# Nanobody replacements against a bacterial ankyrin repeat domain-containing protein

Target sequence: MVKEFVIAAHGNLEKTKVMLAAEPGLVNATWDWGGGDFEQAIGGAGHMGRKDIADFLISQGARMDIFVAAMLGDLDLVKAWLQAQPHQATARGPHGIPLLVHAQMGAKNGVKEASGVVEFLQSMAASQKA

Starting nanobody (both chains are numbered sequentially): QVQLQESGGGLVQAGGSLRLSCAASGRTSSTKTMGWFRKAPGKEREFVAAIDERIGIIYYADSVKGRFAFSRDNAKNTVYLQMNSLKPEDTAVYYCVAGNSRGGAIFFEEYYDYWGQGTQVTVSS

Predicted structure:
């Protein structure tokens, strides 16, 4: 049930709504893909750029992280997170997916403010020494 | 090291079909994702199709969805792109790609380590 719900949140808003209505406890349920690759439904929506699914899950009590904030284009929140926890700039989300990819997927799917997060993160990477 | 060899490109009339193949050789066990990108004249490279192996879902670019079908033969380390209902705007060099990208990363060319030489597909009106 948890695995199926996490998979649904990667791209199927209607199934996500139906499953959560039937089992509200799924909202923050976590699936272990093995090797410590943990994922909640909102994480799948995050790296797939599905703002519609992420917004729905947040409205139902899903916890948010820096990766979802990046996809949603919340530049102020991303900056605040990195100011408090600078090492999150190199952190990996579900499946080892980089923070930048989350913003890129938001931008790709029409989340306009995510482009600003893409630019910000790319400017940080460009200023770092190899 | 992984080497990718595309085949199946060519000239076809609009409405026609082609099947692209990509055979992988070398240390193929070190790559978990294979897919296709294309480069049309005057455009940047764009994602066409790939599989997210963790969840078993095949993703397509919106411009080809419903017309192209991606498939894989694991025994032969080969992926295919069946291209139906071809349009002049599908004219491009098609590249087979391989790497360890997963989830949203599969859509972006910079997350693929290995690229084929490309095969030309030309769709005449």
């Amino acid at each position: 049930m948890v695995k199926e719900f996490v998979i649904a949140a990667h791209g199927n808003l209607e199934k996500t709504k139906v499953m959560l209505a039937a089992e509200p406890g799924l909202v923050n349920a976590t699936w272990d893909w093995g090797g410590g690759d943990f994922e909640q439904a909102i994480g799948g929506a995050g790296h797939m750029g599905r703002k519609d699914i992420a917004d729905f899950l947040i409205s139902q009590g899903a916890r948010m992280d820096i990766f979802v904030a990046a996809m949603l284009g919340d530049l102020d929140l991303v900056k605040a997170w990195l100011q408090a926890q600078p090492h999150q700039a190199t952190a990996r989300g579900p499946h080892g997916i980089p923070l930048l990819v989350h913003a890129q997927m938001g931008a790709k799917n029409g989340v306009k403010e995510a482009s600003g997060v893409v630019e910000f993160l790319q400017s940080m990477a460009a200023s770092q020494k190899a | 090291q992984v080497q990718l060899q595309e085949s199946g490109g060519g000239l076809v009339q609009a409405g026609g079909s082609l099947r692209l193949s990509c055979a992988a050789s070398g240390r193929t066990s070190s790559t978990k994702t294979m897919g296709w990108f294309r480069k049309a004249p005057g455009k940047e490279r764009e994602f066409v199709a790939a599989i997210d192996e963790r969840i078993g879902i095949i993703y397509y670019a919106d411009s080809v969805k419903g017309r192209f079908a991606f498939s894989r033969d694991n025994a032969k380390n080969t992926v295919y792109l069946q291209m139906n209902s071809l349009k002049p705007e599908d004219t491009a060099v098609y590249y087979c790609v391989a790497g360890n990208s997963r989830g949203g990363a599969i859509f972006f060319e910079e997350y693929y380590d290995y690229w084929g030489q490309g095969t030309q597909v030309t769709v005449s009106s």

Every structure and outcome here is a computer prediction, untested by experiment.

## Round 1: R54G and G103D

The binder's Arg54, in CDR2, forms a salt bridge with target Asp37, while Gly103, in CDR3, only grazes target His47, Met48 and Ile97. Following R54G and G103D, the complex shows greatly impaired predicted binding, so the starting design remains the incumbent, the best so far.

No reliable pose emerges. Losing the salt bridge could be responsible, as could forcing a carboxylate into a partly hydrophobic spot.

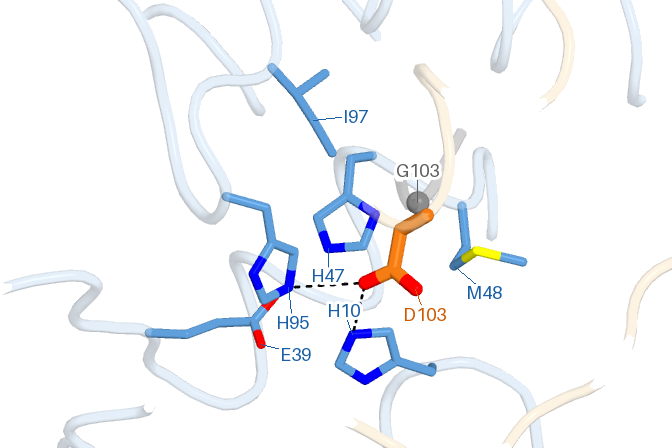
G103D near target His47, Met48 and Ile97, with the old side chain gray, the new one orange and target residues blue. These views use one predicted model apiece and draw its polar contacts as dashes; the text goes by what most predictions agree on, which may be fewer bonds.

## Round 2: F108S

Phe108, in the binder's CDR3, rests against the target's helical residues Val101, Gln104 and Met105. The F108S change is predicted to hurt binding badly and is dropped.

The model cannot place this variant with confidence. Serine is probably too small and polar to cover that largely greasy surface.

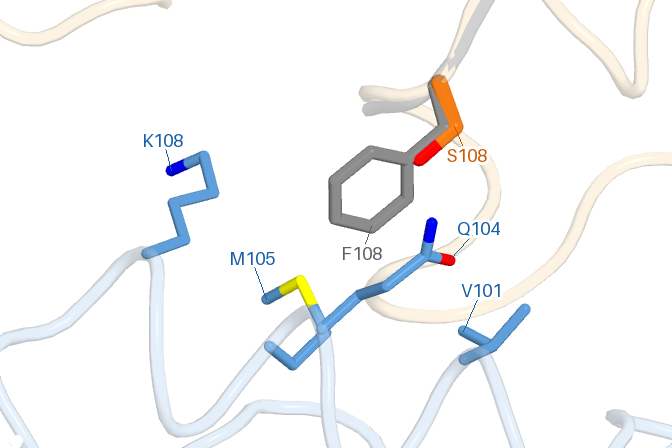
F108S laid onto the incumbent's pose, beside target Val101, Gln104 and Met105.

## Round 3: F108L

The same binder phenylalanine, lying on target Val101, Gln104 and Met105, now becomes leucine. The binder bearing F108L is predicted to engage the target more tightly than the incumbent does, and takes its place.

Leu108 keeps Gln104 and Met105 but lets go of Val101. Binder Tyr111 now packs against and hydrogen-bonds to Gln104, while binder Ile55 loses target His10. Leucine plausibly preserves hydrophobic cover while leaving Tyr111 more room.

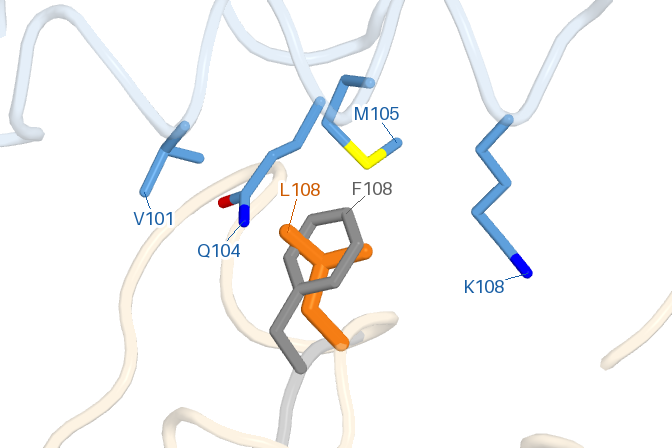
F108L with target Val101, Gln104 and Met105.

## Round 4: G104L and L108P

Binder Gly104 uses its backbone to hydrogen-bond with target His47, including that residue's own backbone, and Leu108 covers target Gln104 and Met105. Taken together, G104L and L108P appear to disfavor modelled binding strongly, and neither is kept.

There is no trustworthy pose to inspect. Leucine may crowd the close approach to His47, and proline may distort CDR3, but their effects cannot be separated.

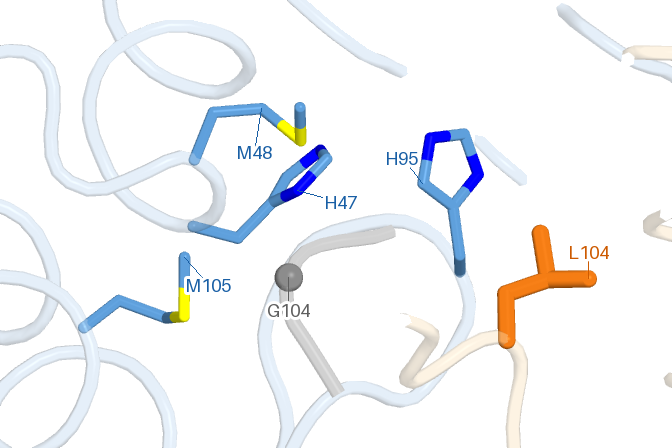
G104L laid onto the incumbent's pose, near target His47, Met48 and Met105.

## Round 5: I57M and F107Y

Binder Ile57, in CDR2, has no consistent target contact, whereas Phe107, in CDR3, lies against target Met48, Met105 and Lys108. Following I57M and F107Y, the complex shows essentially unchanged predicted binding, and the incumbent stays.

Tyr107 touches the same residues, and Met57 finds no steady partner either. The aromatic ring seems to do the same job with or without a hydroxyl.

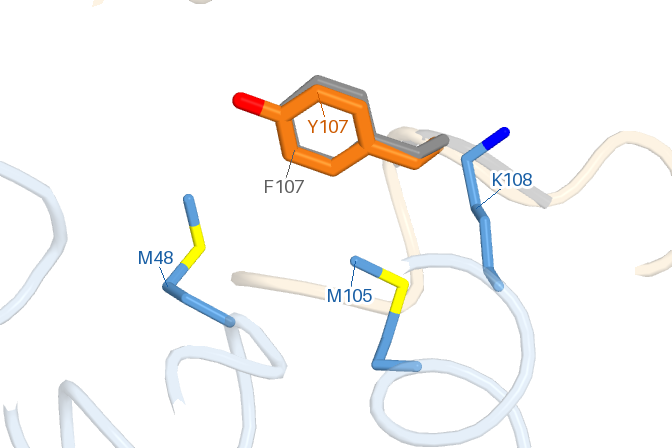
F107Y with target Met48, Met105 and Lys108.

## Round 6: F107Y and Y112L

Binder Phe107 again starts against target Met48, Met105 and Lys108, while Tyr112, further along CDR3, makes no lasting target contact. The combined F107Y and Y112L change is predicted to help binding, and both enter the incumbent.

Tyr107 keeps the ring's partners, and Leu112 stays off the interface. Binder Gly104 loses its backbone-to-backbone hydrogen bond with target His47, and binder Glu110 loses a hydrogen bond to target Gln104. These contacts don't explain the gain, and neither replacement can claim it alone.

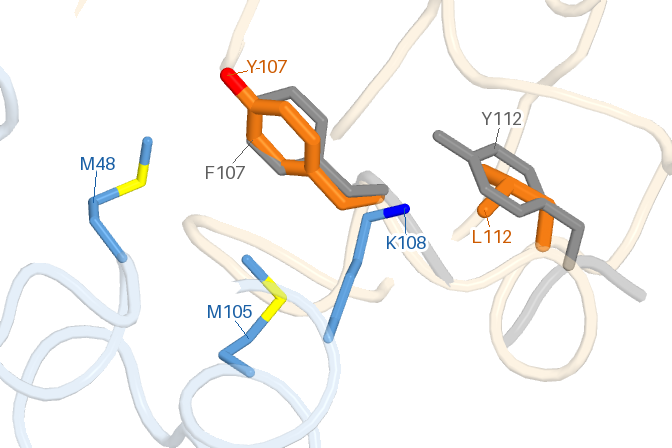
F107Y, from the F107Y and Y112L pair, with target Met48, Met105 and Lys108.

## Round 7: Y59N and R102K

In the binder, CDR2's Tyr59 packs against target Met48, and CDR3's Arg102 forms a salt bridge with target Asp37 while leaning on His95. The binder bearing Y59N and R102K is predicted to engage the target far less tightly than the incumbent does, and is discarded.

Asn59 hardly reaches Met48. Lys102 keeps His95 but misses the salt bridge, despite its charge. Binder Arg54 picks up His95, Ile57 shifts from target Trp33 to Ile7, and Ala105 leaves target Val101. Either the smaller side chain at 59 or lysine's shorter reach could account for the decline.

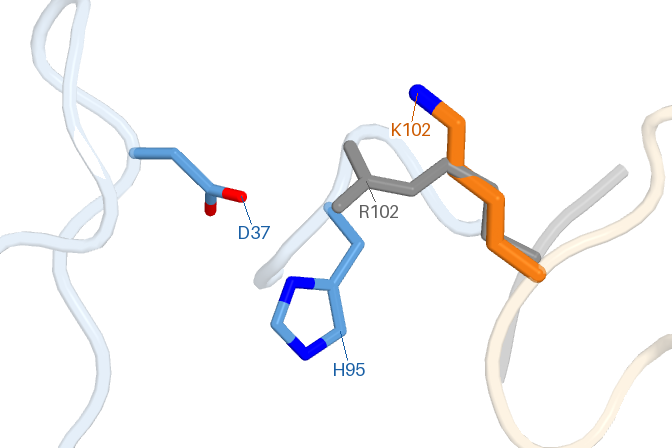
R102K with target Asp37 and His95.

## Round 8: A105D and Y107R

Binder Ala105, in CDR3, sits against target Val101, and Tyr107 spans target Met48, Met105 and Lys108. As a pair, A105D and Y107R appear to disfavor computed binding heavily, so the incumbent stands.

The pose is too uncertain to read. Both replacements bring charge to hydrophobic surface, where shedding water is costly, and arginine might also be repelled by Lys108.

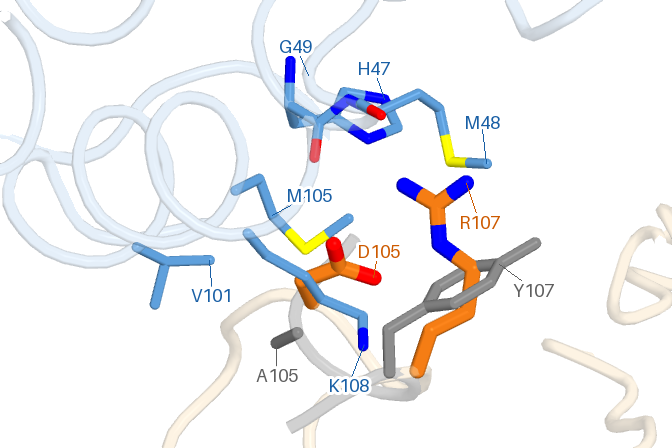
A105D and Y107R laid onto the incumbent's pose, near target Met48, Val101, Met105 and Lys108.

## Round 9: R102Y

Binder Arg102 pairs with Asp37 on a target strand and touches His95 on a target loop. Following R102Y, the complex shows impaired predicted binding, and arginine stays.

Tyr102 still packs against His95 but cannot form a salt bridge. Binder Arg54 steps in to pair with Asp37 and touch His95, while Ile57 trades target Trp33 for Ile7. Tyrosine's bulk and this substitute bridge seem to compensate only partly.

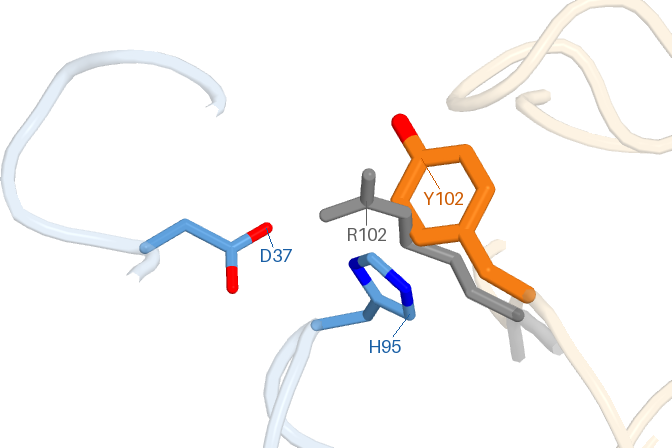
R102Y with target Asp37 and His95.

## Round 10: I55L and Y107H

Binder Ile55, in CDR2, contacts target Trp33, and Tyr107 lies on target Met48, Met105 and Lys108. The combined I55L and Y107H change is predicted to hurt binding severely and is not kept.

No dependable pose results. Histidine's smaller, more polar ring may suit the methionines poorly, or leucine's different branching may fit Trp33 less well.

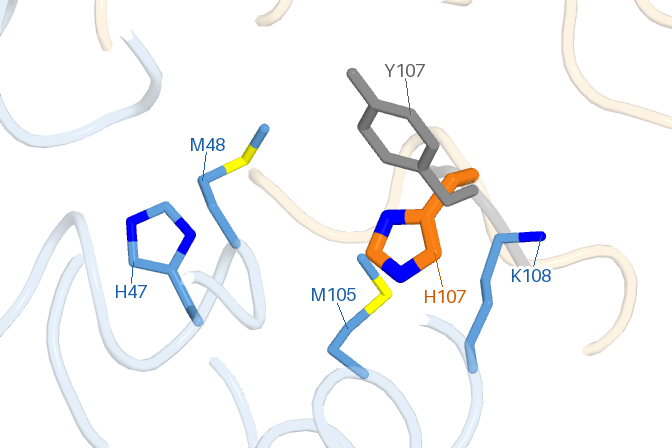
Y107H laid onto the incumbent's pose, beside target Met48, Met105 and Lys108.

## Round 11: Y107F and D113N

Binder Tyr107 covers target Met48, Met105 and Lys108, while Asp113, in CDR3, has no regular target partner. The binder bearing Y107F and D113N is predicted to engage the target about as tightly as the incumbent does, so Tyr107 and Asp113 remain.

Phe107 makes the same contacts, and Asn113 makes no steady ones. As in round 5, the ring seems to matter more than its hydroxyl.

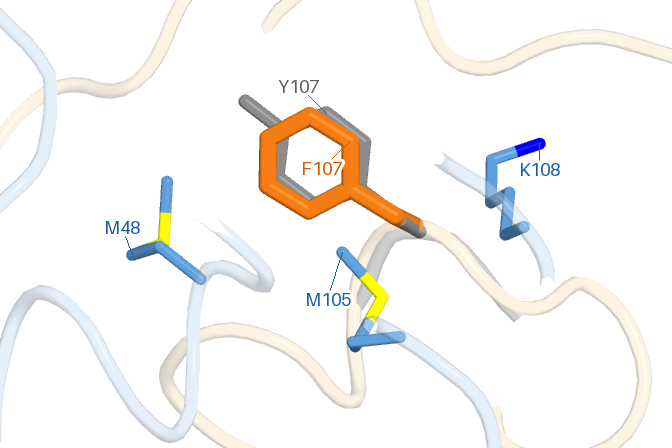
Y107F with target Met48, Met105 and Lys108.

## Round 12: I57M

In the current incumbent, binder Ile57 rests against target Trp33. Taken on its own, I57M appears to favor modelled binding, and it is carried forward.

Met57 packs against His10 on a target helix instead. Its longer, flexible side chain may reach that surface more easily. The same replacement made no steady contact in round 5, where the pair was neutral, so its value probably depends on the surrounding sequence.

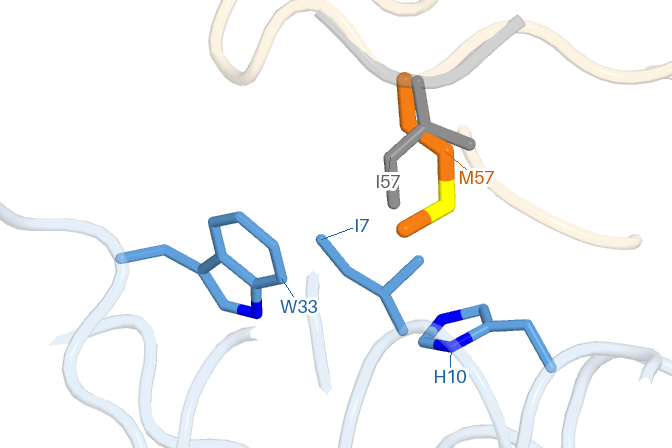
I57M with target Ile7, His10 and Trp33.

## Round 13: S29F and Y111W

Binder Ser29, in CDR1, has no stable target contact. Tyr111 packs against target Val101 and Gln104 and hydrogen-bonds to the latter. Following S29F and Y111W, the complex shows sharply impaired predicted binding, and both are dropped.

Phe29 stays off the target, and Trp111 keeps only Val101. Binder Arg102 loses Asp37 and His95, and Gly104 loses its hydrogen bond to His47, although Arg54 and Ile55 gain His95 and Tyr107 bonds to the His47 backbone. The bulkier tryptophan, lacking tyrosine's hydroxyl, is the likelier culprit, but it is not tested alone.

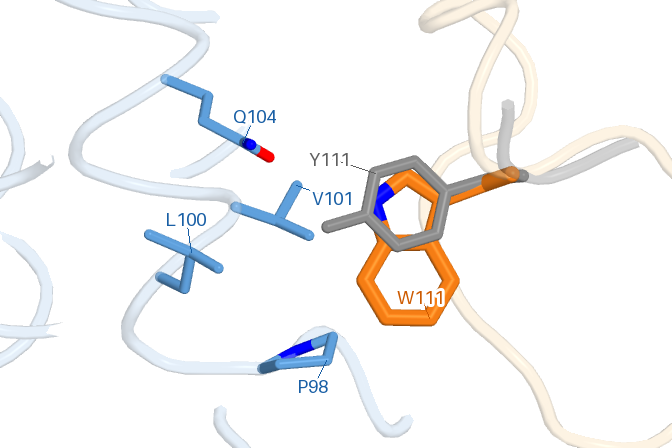
Y111W with target Leu100, Val101 and Gln104.

## Round 14: G104Q and L108R

Binder Gly104 makes a backbone hydrogen bond to target His47, and Leu108 lies against target Gln104 and Met105. The combined G104Q and L108R change is predicted to hurt binding greatly, leaving the incumbent in place.

The model settles on no convincing pose. Glutamine may be too large for glycine's spot, and arginine puts charge on a hydrophobic patch near target Lys108. Either could be enough.

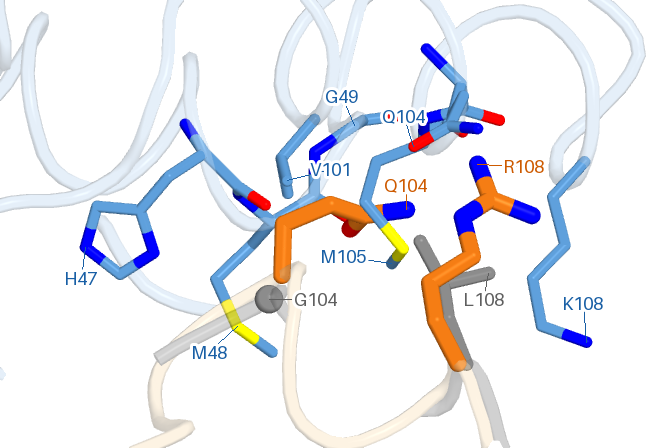
G104Q and L108R laid onto the incumbent's pose, near target His47, Gln104, Met105 and Lys108.

## Round 15: R102G

Here binder Arg102, with its salt bridge to target Asp37 and its packing against His95, becomes glycine. The binder bearing R102G is predicted to engage the target much less tightly than the incumbent does, and is set aside.

Gly102 merely brushes target Ile97. Binder Arg54 gains His95, Ile55 takes over His10 from Met57, Gly104 regains its backbone-to-backbone bond with His47, and Ala105 loses Val101. Glycine fares worse than tyrosine, which suggests that arginine contributes bulk as well as charge.

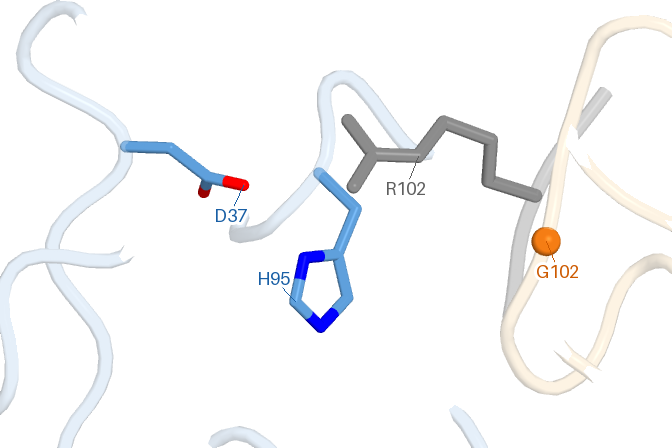
R102G with target Asp37 and His95.

## Round 16: G104S and Y107V

Binder Gly104 hydrogen-bonds to target His47 through its backbone, and Tyr107 reaches target Met48, Met105 and Lys108. Taken together, G104S and Y107V appear to disfavor computed binding strongly, so neither is adopted.

Ser104 hydrogen-bonds to both the backbone and side chain of His47 and packs against His47, Met48 and Met105. Binder Ile55 gains target His95, but Val107 no longer reaches Met48. The added contacts may not make up for the missing ring, or serine may itself strain the loop.

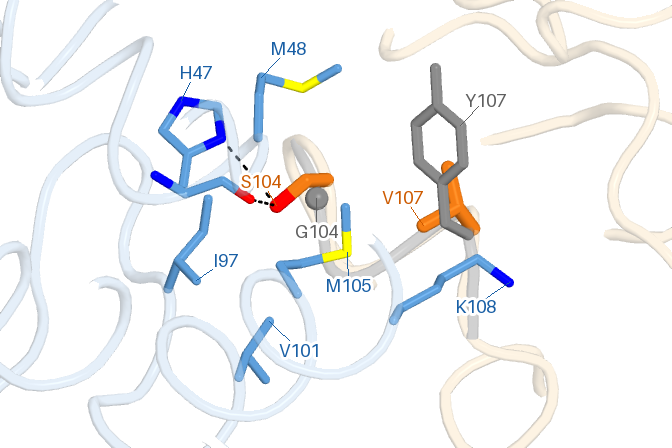
G104S and Y107V with target His47, Met48, Met105 and Lys108.

## Round 17: S29F and I106M

Neither binder Ser29, in CDR1, nor Ile106, in CDR3, touches the target consistently. Following S29F and I106M, the complex shows improved predicted binding, and this variant becomes the incumbent.

Phe29 and Met106 make no steady target contacts either, so the interface offers no explanation. An effect on loop shape is possible, but the credit belongs to the pair.

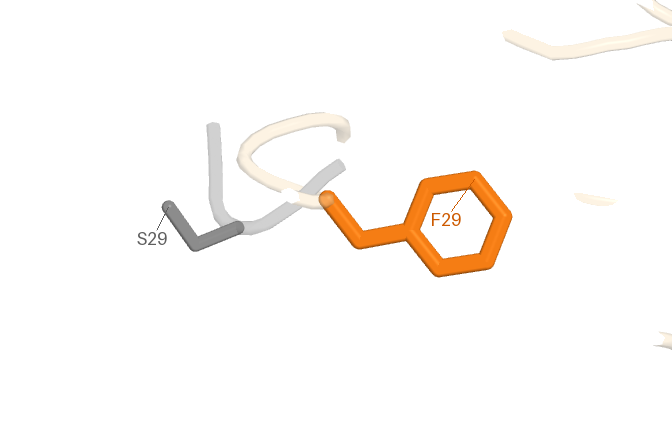
S29F, with no target residue close enough to be drawn.

## Round 18: Y59V

Binder Tyr59 packs against Met48 on a target helix. The Y59V change is predicted to hurt binding badly, and tyrosine is retained.

Val59 only skims Met48, and binder Tyr111 loses both its packing and its hydrogen bond with target Gln104. Binder Leu108 gains Val101, and Gly104 recovers its backbone-to-backbone bond with His47. Valine is hydrophobic but, like asparagine in round 7, probably too short.

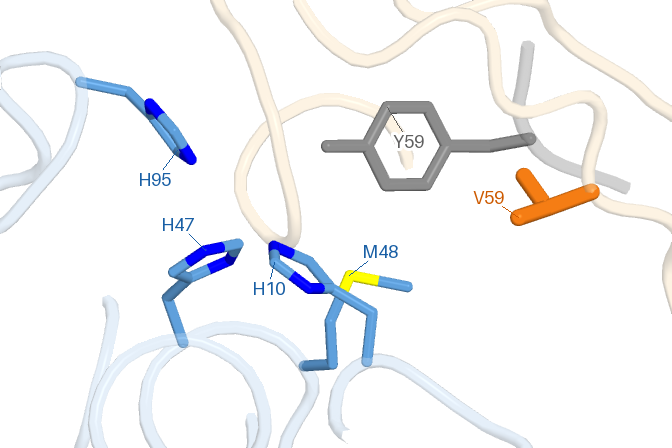
Y59V with target His10, His47 and Met48.

## The best design and what this target wants

The best design overall comes from round 17 and carries S29F, I57M, I106M, F107Y, F108L and Y112L. Its modelled interface is confident, and its predicted binding is far better than the starting nanobody's.

Final sequence: QVQLQESGGGLVQAGGSLRLSCAASGRTFSTKTMGWFRKAPGKEREFVAAIDERIGMIYYADSVKGRFAFSRDNAKNTVYLQMNSLKPEDTAVYYCVAGNSRGGAMYLEEYLDYWGQGTQVTVSS

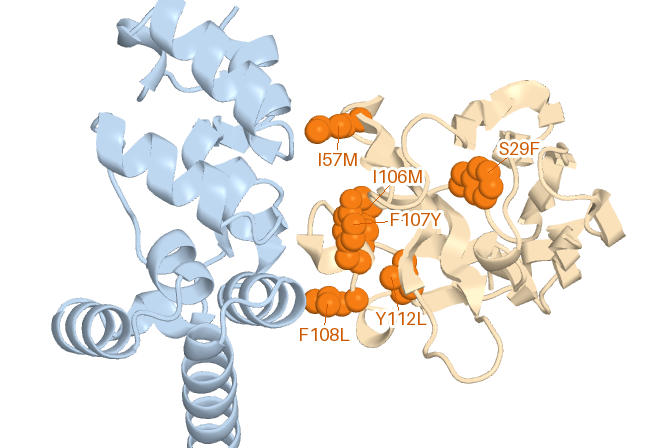
The final complex, with the target pale blue, the binder pale orange and side chains that differ from the start shown as orange spheres.

The predictions favor hydrophobic CDR3 side chains over the target's helical patch of Met48, Val101, Gln104 and Met105. That means phenylalanine or tyrosine at binder position 107, leucine at 108, and Tyr111 packing against Val101 and hydrogen-bonding to Gln104. They also favor Arg102, which both pairs with target Asp37 and packs against His95.

In CDR2, the favored arrangement has Tyr59 reaching target Met48, Ile55 against Trp33, and Met57 against Ile7 and His10. The binder's small Gly104 and Ala105, at target His47 and Val101, look worth keeping, although they and Ile55 are only ever replaced alongside another residue.

The clearest things to avoid are stripping position 102 of its arginine, shortening Tyr59, and putting a small polar residue at 108. With less certainty, since the evidence comes from paired replacements, the predictions also disfavor charge at 105, 107 or 108, histidine or valine at 107, proline at 108 and tryptophan at 111.